The binder covered a surface of a DUF374 domain-containing protein from Alphaproteobacteria where an exposed strand edge lay beside a hydrophobic patch, bordered by arginine-bearing helices and loops. All structures, and every gain, loss or lack of change described here, were estimated by computation rather than measured.

Target: MWHTGRWQIENGDIAAGLVKEGKPFIACFWHGRMLMIPNAWVYSARVSILISYHRDGIFISRTLRHLGVGTIAGSSSRGGGNALIAIVRALKRGEYIGITPDGPRGPRMRVAPGAISAAKLSGAALLPVTFVASRCRVFSSWDRFVLPYPFARGVVRIGDPIQVPRDADQRESERYRQTLERTLIDLTMTLDSEFGREPVEPDQLRSEVNMTASGGVE

Starting binder: MSLAELFFAALQRAPQIADDDDDGDGDYIMLIRMDPDDDDDDDKPKIRVNLVNTRTGKEYEFEVVAR

Predicted structure:
Amino acid sequence: MWHTGRWQIENGDIAAGLVKEGKPFIACFWHGRMLMIPNAWVYSARVSILISYHRDGIFISRTLRHLGVGTIAGSSSRGGGNALIAIVRALKRGEYIGITPDGPRGPRMRVAPGAISAAKLSGAALLPVTFVASRCRVFSSWDRFVLPYPFARGVVRIGDPIQVPRDADQRESERYRQTLERTLIDLTMTLDSEFGREPVEPDQLRSEVNMTASGGVE
Amino acid sequence: MSLAELFFAALQRAPQIADDDDDGDGDYIMLIRMDPDDDDDDDKPKIRVNLVNTRTGKEYEFEVVAR
């Protein structure tokens, strides 16, 4: 793996302070920038990462399916809301949560509303996190997945927490969604530029193509 | 093995485990739990993964352990 590289955590004291104070947070990182985020988890607290995923074609050991995999959590066909409940339960147990707000299929670097809902329901701060590597492969997949090469230098950068009021209405919630999205975009593009890399740009939204109808958030 | 390597292994393995539900364009939620105390062997870290098909609600659980 990437043990051969030099990795720095910037603004790690933000997350360390929250953990020390027992304050919950949800780490948010782009689907294409997920790989090195767990290395920044230097705390002894439990962490759970929730990824919306649509990937096939990865090698699978059928042995894991037979030995340690089964339907355990009551496998009724009632999905959707269970992810938010699982997030709240984990945070109440003193665990921490990471999510990829632009998964499973994008649009790339665009925050889905569910991230804001999770913050409101849990009371946890949204904590923007990203990384860059000096040498990496950037895949042409929808998420522009970043795979650092061996011996790369890199940075995991933590942004300022965003607290969403529990009583935020729909308009306020949309403003927080845009704030998280802009923060993550800016963190990621700034890091790309600092390392002399071509910044990965967000997908163009359909609303941005049709902006004459809205001029902004409606 | 580092947490990132276990995480990468989980990312590579999870999409194929739920093939019974993968009729067409299924989205999944993967909950990857990293717990230092949840070790069956004293010095071997592991990751527990819950995988949920969002269309059907079907759930799976598996583990990834250091070799």
């Amino acid at each position: 793996m990437w043990h051969t590289g030099r990795w720095q955590i910037e603004n790690g004291d933000i997350a360390a302070g929250l953990v020390k104070e027992g304050k919950p947070f949800i780490a948010c990182f782009w689907h294409g920038r997920m790989l090195m985020i767990p290395n920044a988890w230097v705390y002894s607290a439990r962490v759970s990462i929730l990824i919306s995923y649509h990937r096939d074609g990865i090698f699978i050991s059928r042995t894991l399916r037979h030995l340690g995999v089964g339907t355990i959590a009551g496998s009724s066909s009632r999905g959707g809301g269970n992810a938010l409940i699982a997030i709240v339960r984990a945070l109440k147990r003193g665990e921490y949560i990471g999510i990829t707000p632009d998964g499973p299929r994008g649009p790339r670097m665009r925050v889905a509303p569910g991230a804001i809902s999770a913050a409101k329901l849990s009371g946890a701060a949204l904590l923007p996190v990203t990384f860059v590597a000096s040498r990496c492969r950037v895949f042409s997949s929808w998420d522009r997945f970043v795979l650092p090469y061996p011996f790369a230098r890199g940075v995991v950068r933590i942004g300022d927490p965003i607290q969403v009021p529990r009583d935020a209405d729909q308009r306020e919630s949309e403003r927080y969604r845009q704030t998280l999205e802009r923060t993550l975009i800016d963190l990621t593009m700034t890091l790309d530029s600092e390392f002399g890399r071509e910044p990965v740009e967000p997908d163009q939204l359909r609303s941005e193509v049709n902006m004459t109808a809205s001029g902004g958030v409606e | 093995m580092s947490l990132a390597e276990l995480f990468f292994a989980a990312l590579q393995r999870a999409p194929q485990i739920a093939d019974d539900d993968d009729d067409g364009d299924g989205d999944y939620i993967m909950l990857i739990r990293m717990d230092p105390d949840d070790d069956d062997d004293d010095d071997k870290p592991k990751i527990r993964v819950n995988l949920v098909n969002t269309r059907t609600g079907k759930e799976y659980e598996f583990e990834v352990v250091a070799r």

The binder's first strand paired with the target backbone from Val47 to Tyr53, while its helix laid Phe7, Phe8 and Leu11 on the target's patch around Met34 and Leu35.

The first mutant was E5K/Y28I. Binder Glu5 had grazed the target's N-terminus, and Tyr28 had lain against target Tyr53, bonded backbone to backbone. The pair was predicted to be neutral and was not kept. Lys5 found no steady partner, but Ile28 preserved both interactions and reached target Arg55, suggesting that an aromatic ring was dispensable there.

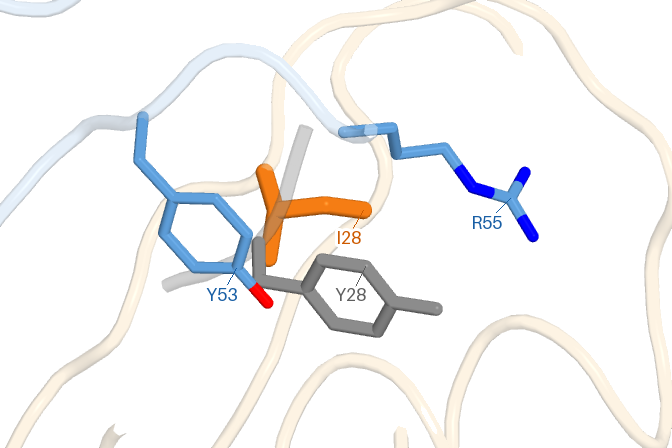
Y28I beside target Tyr53 and Arg55, with the old side chain gray, the new one orange and target residues blue. The close-ups each come from a single predicted structure, whose polar contacts are dashed; a bond that most other predictions lack is treated as absent in the text.

In L11I/D22P/Y60F, only Leu11 had held a steady contact, with target Met34. Computed binding stayed about level, and the starting design remained. Ile11 added target Ile51, Phe60 met target Ser77, and the binder's third strand gained backbone bonds, all without evident benefit.

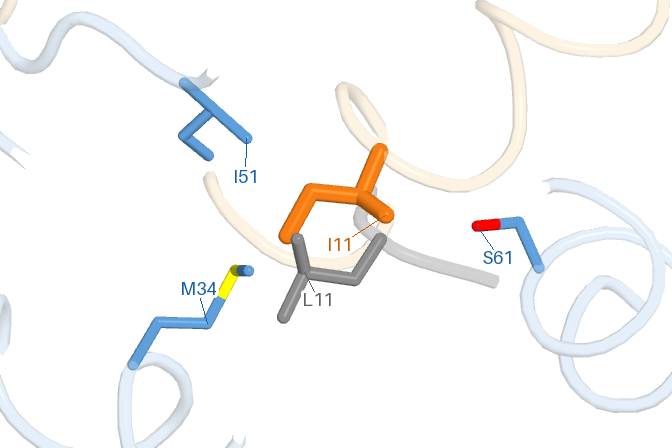
L11I with target Met34, Ile51 and Ser61.

A4S/G26A replaced a helix alanine that brushed target Leu35 and Asn39, and a loop glycine near target Tyr53 and His54. This mutant ranked better and became the best design so far. In a shifted pose, Ser4 hydrogen-bonded to target Asn39 and the Leu35 backbone, while Ala26 formed a backbone bond with target Arg55. A small hydroxyl plausibly suited the patch's polar rim, although either substitution could have been responsible.

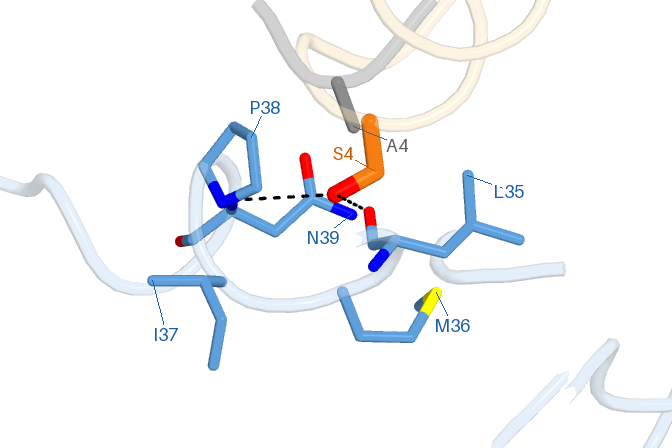
A4S with target Leu35, Met36, Ile37, Pro38 and Asn39.

Q12L/P15M altered the binder's helix, where Gln12 had lacked a steady partner and Pro15 had rested on target Ile58. Computed binding went up, and both substitutions were carried forward. The pose moved again, with Leu12 against target Arg65 and Met15 spanning target Tyr53, Ile58 and Ile60. Greater nonpolar burial may have helped, as may removing a proline from the helix.

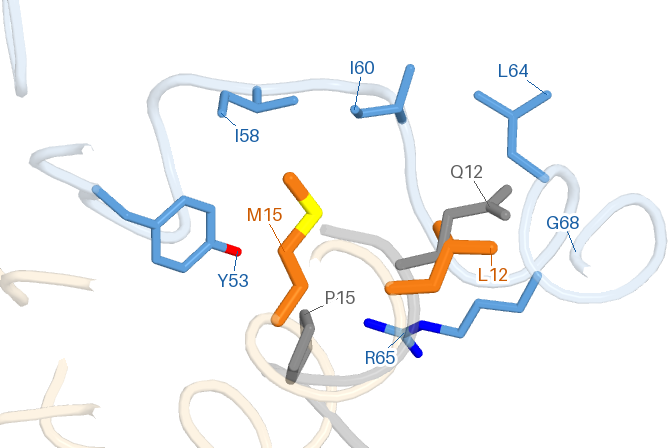
P15M and Q12L with target Tyr53, Ile58, Ile60, Leu64, Arg65 and Gly68, the old binder laid onto the new pose.

L3W/I29L changed a helix residue touching target Pro38 and a strand residue touching target Leu50. No real change in affinity was predicted, so neither was retained. Trp3 stayed on Pro38 and bonded through its backbone to target Asn39, and Leu29 reached target Leu84. Binder Glu5 lost its hold on the target's N-terminus, perhaps cancelling these gains.

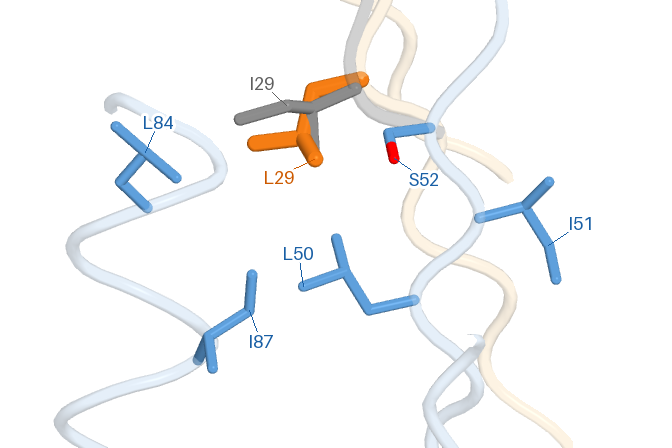
I29L with target Leu50, Ile51, Ser52, Leu84 and Ile87.

Next came F7L/M30D/K58S. Binder Phe7 had nestled among target Met34, Leu35, Pro38, Ile49 and Ile51. Met30 had paired with Ile51 and covered it and Tyr53, while Lys58 had skimmed the target around Arg78. The mutant ranked far worse and was discarded. Leu7 reached only Leu35 and Pro38, and Asp30 kept the backbone pairing but no longer covered Ile51. An underfilled pocket and a charge beside nonpolar surface were both plausible causes.

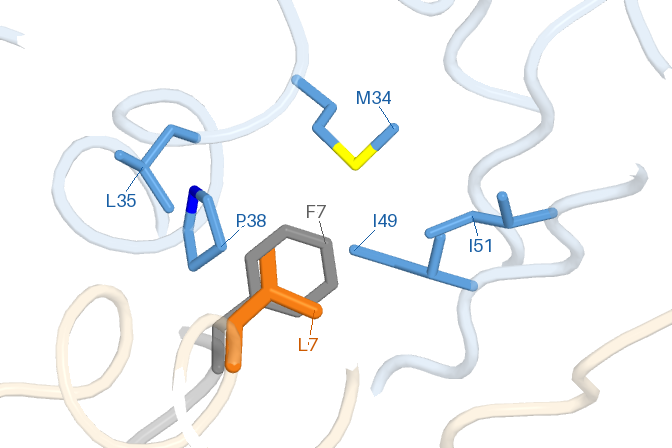
F7L with target Met34, Leu35, Pro38, Ile49 and Ile51.

E63R reversed a charge on the binder's third strand, which there had lightly touched target Ile72, Ala73 and Gly74. It was predicted to be neutral and was left behind. Arg63 merely grazed target Thr71, so charge apparently mattered little at this position.

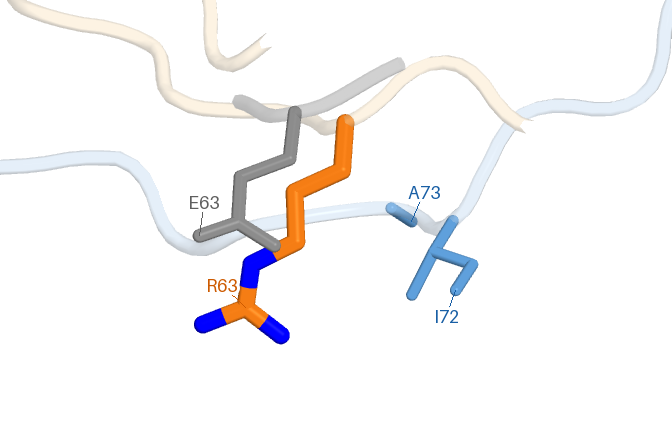
E63R with target Ile72 and Ala73.

Y28E/E63Q changed the same glutamate along with the binder tyrosine lying on target Tyr53. The combination was predicted to be strongly deleterious and was dropped. No reliable pose emerged, so contacts could not explain the result. Because position 63 had tolerated arginine, suspicion fell on Glu28, a charge where tyrosine and isoleucine had both offered nonpolar surface.

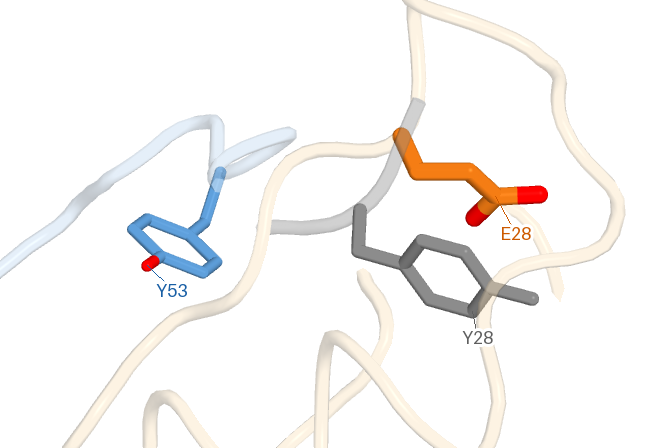
Y28E with target Tyr53.

L3I/F7Y/M30R involved the binder's leucine on target Pro38, its phenylalanine in the hydrophobic pocket, and its methionine over target Ile51 and Tyr53. Computed binding went down sharply, and the mutant was set aside. The complex could not be modelled with confidence. Burying a hydroxyl or an arginine could have been costly, but positions 7 and 30 had again changed together and their effects were inseparable.

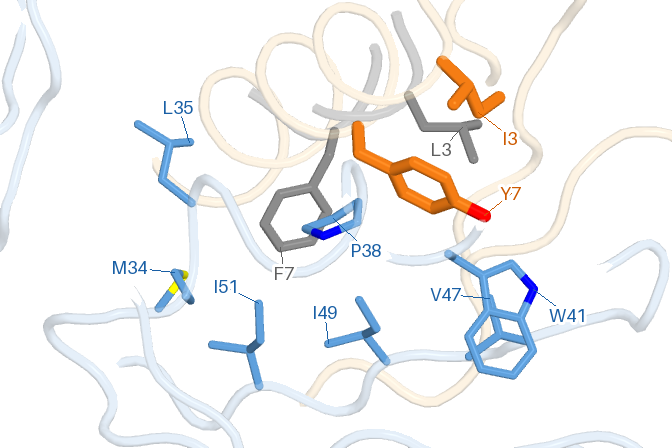
F7Y and L3I with target Met34, Leu35, Pro38, Trp41, Val47, Ile49 and Ile51, the mutant laid onto the earlier pose.

L3W returned in L3W/L31I/Y60W. Binder Leu3 had touched target Pro38, Leu31 had skimmed the target strand at Ser48 to Leu50, and Tyr60 had lain on target Ser77. This set was expected to enhance affinity and became the best design so far. Trp3 behaved as before, Ile31 made only light contact, and Trp60 had no steady partner. Elsewhere, binder Leu11 reached target Ile51 and binder Met34 reached target Trp41. Isoleucine's preference for strands might have contributed, but the contacts singled out no substitution.

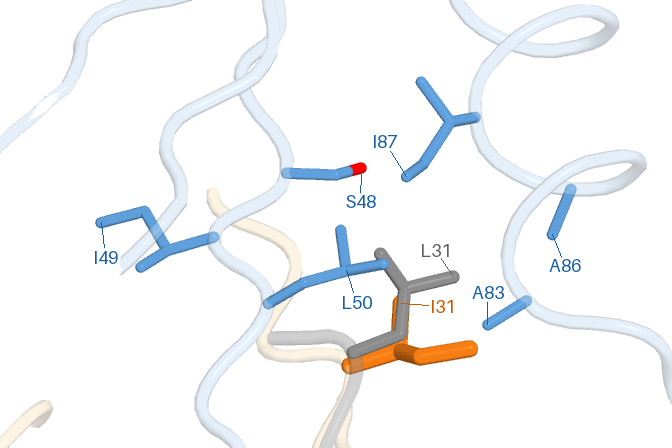
L31I with target Ser48, Ile49, Leu50, Ala83, Ala86 and Ile87.

E63D/R67K shortened the glutamate near target Ile72 and Ala73 and replaced the binder's unengaged terminal arginine. The ranking was essentially unchanged, and the pair was not adopted. Asp63 bonded to the target Ala73 backbone and Lys67 touched target Gly70, peripheral contacts that seemed to count for little.

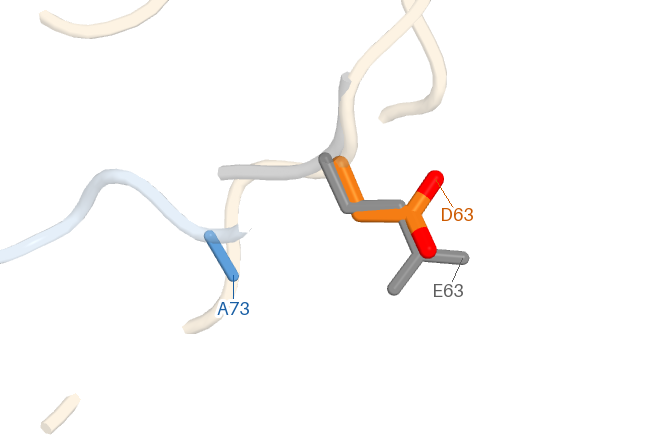
E63D with target Ala73.

D19A removed a helix carboxylate that had hydrogen-bonded to target Tyr53 and formed a salt bridge with target Arg65. The mutant was predicted to bind worse, so Asp19 stayed. Ala19 could make neither interaction, and the pose shifted, loosening binder Leu11 and Met30. The aspartate had probably helped to hold the helix in place.

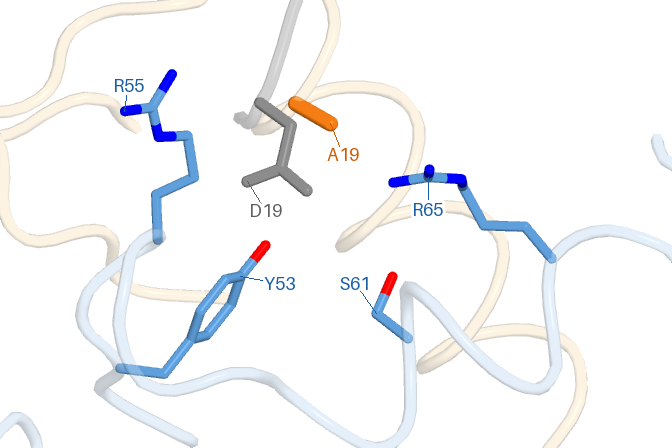
D19A with target Tyr53, Arg55, Ser61 and Arg65.

Q16F put a ring in place of a helix glutamine that had scarcely met target Arg65. It was expected to reduce affinity and was rejected. Phe16 only brushed target Val69, and binder Asp19 lost its bond to target Tyr53. The ring seemed to disturb a neighbor while finding no pocket of its own.

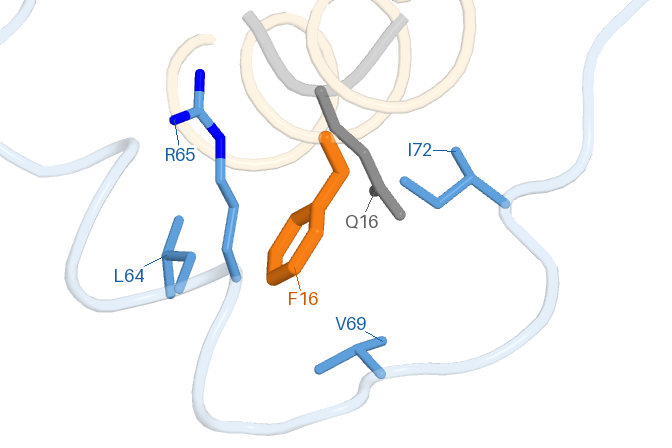
Q16F with target Leu64, Arg65, Val69 and Ile72.

R13N replaced a helix arginine that had no steady target contact. This substitution was predicted to be beneficial and was kept. Asn13 hydrogen-bonded to target Thr71 and the Gly68 backbone and rested against target Ile72, while binder Leu12 gained target Leu67. A short, neutral amide evidently fitted this polar site better than a long cation.

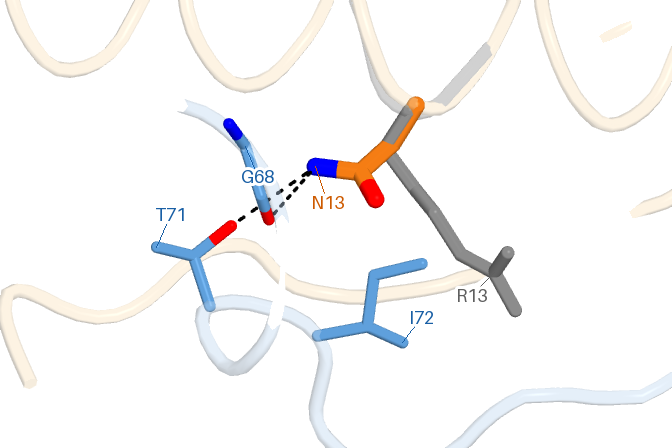
R13N with target Gly68, Thr71 and Ile72.

A14S/E59V changed an unengaged helix alanine and a third-strand glutamate paired with the backbone of target Arg78. Computed binding went down, and neither was retained. Ser14 made a backbone bond to target Tyr53, but Val59 lost the pairing, and binder Asn13 and Asp19 lost their bonds to target Thr71 and Tyr53. Those losses likely outweighed the gain, whichever substitution caused them.

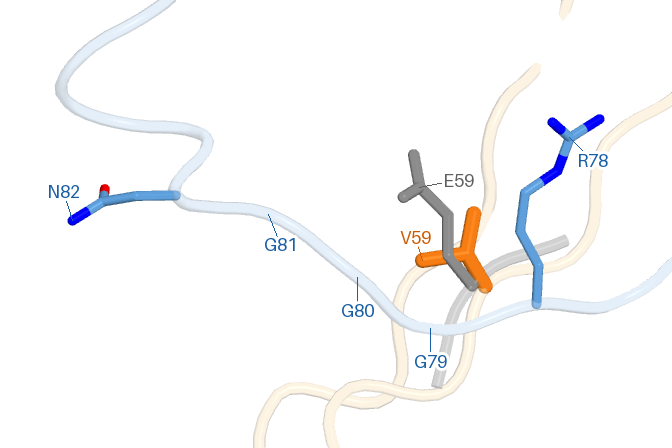
E59V with target Arg78, Gly79, Gly80, Gly81 and Asn82.

The best design overall carried L3W/A4S/Q12L/R13N/P15M/G26A/L31I/Y60W. It ranked far better than the starting binder, with a confidently predicted interface.

Final binder: MSWSELFFAALLNAMQIADDDDDGDADYIMIIRMDPDDDDDDDKPKIRVNLVNTRTGKEWEFEVVAR

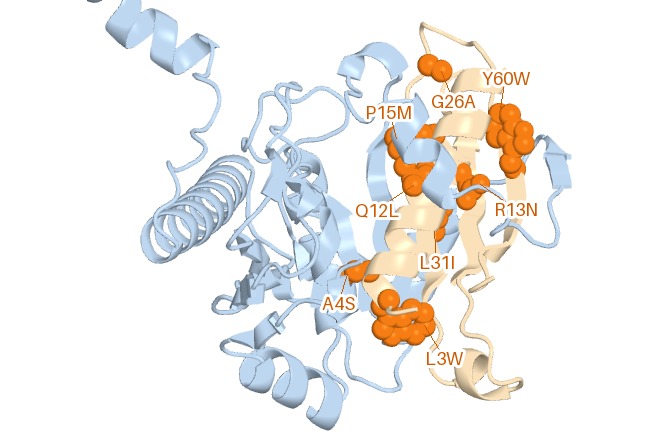
The final complex, with the target pale blue, the binder pale orange and the substituted side chains as orange spheres.

Overall, the predictions favored a binder that paired its first strand with target Val47 to Tyr53 and its third with target Ala73 to Gly80, with a helix covering the hydrophobic patch. The preferred designs had phenylalanine at binder position 7 and nonpolar side chains at 8, 11, 12, 15, 28 and 30. At the rim they had Ser4 by target Asn39, Asn13 by target Thr71 and Asp19 by target Arg65 and Tyr53, the latter two supported by single substitutions. Position 63 was permissive. The predictions argued against removing the charge at 19 or placing a bulky ring at 16 and, on evidence from combined substitutions only, against replacing Phe7 or putting charges at 28 and 30.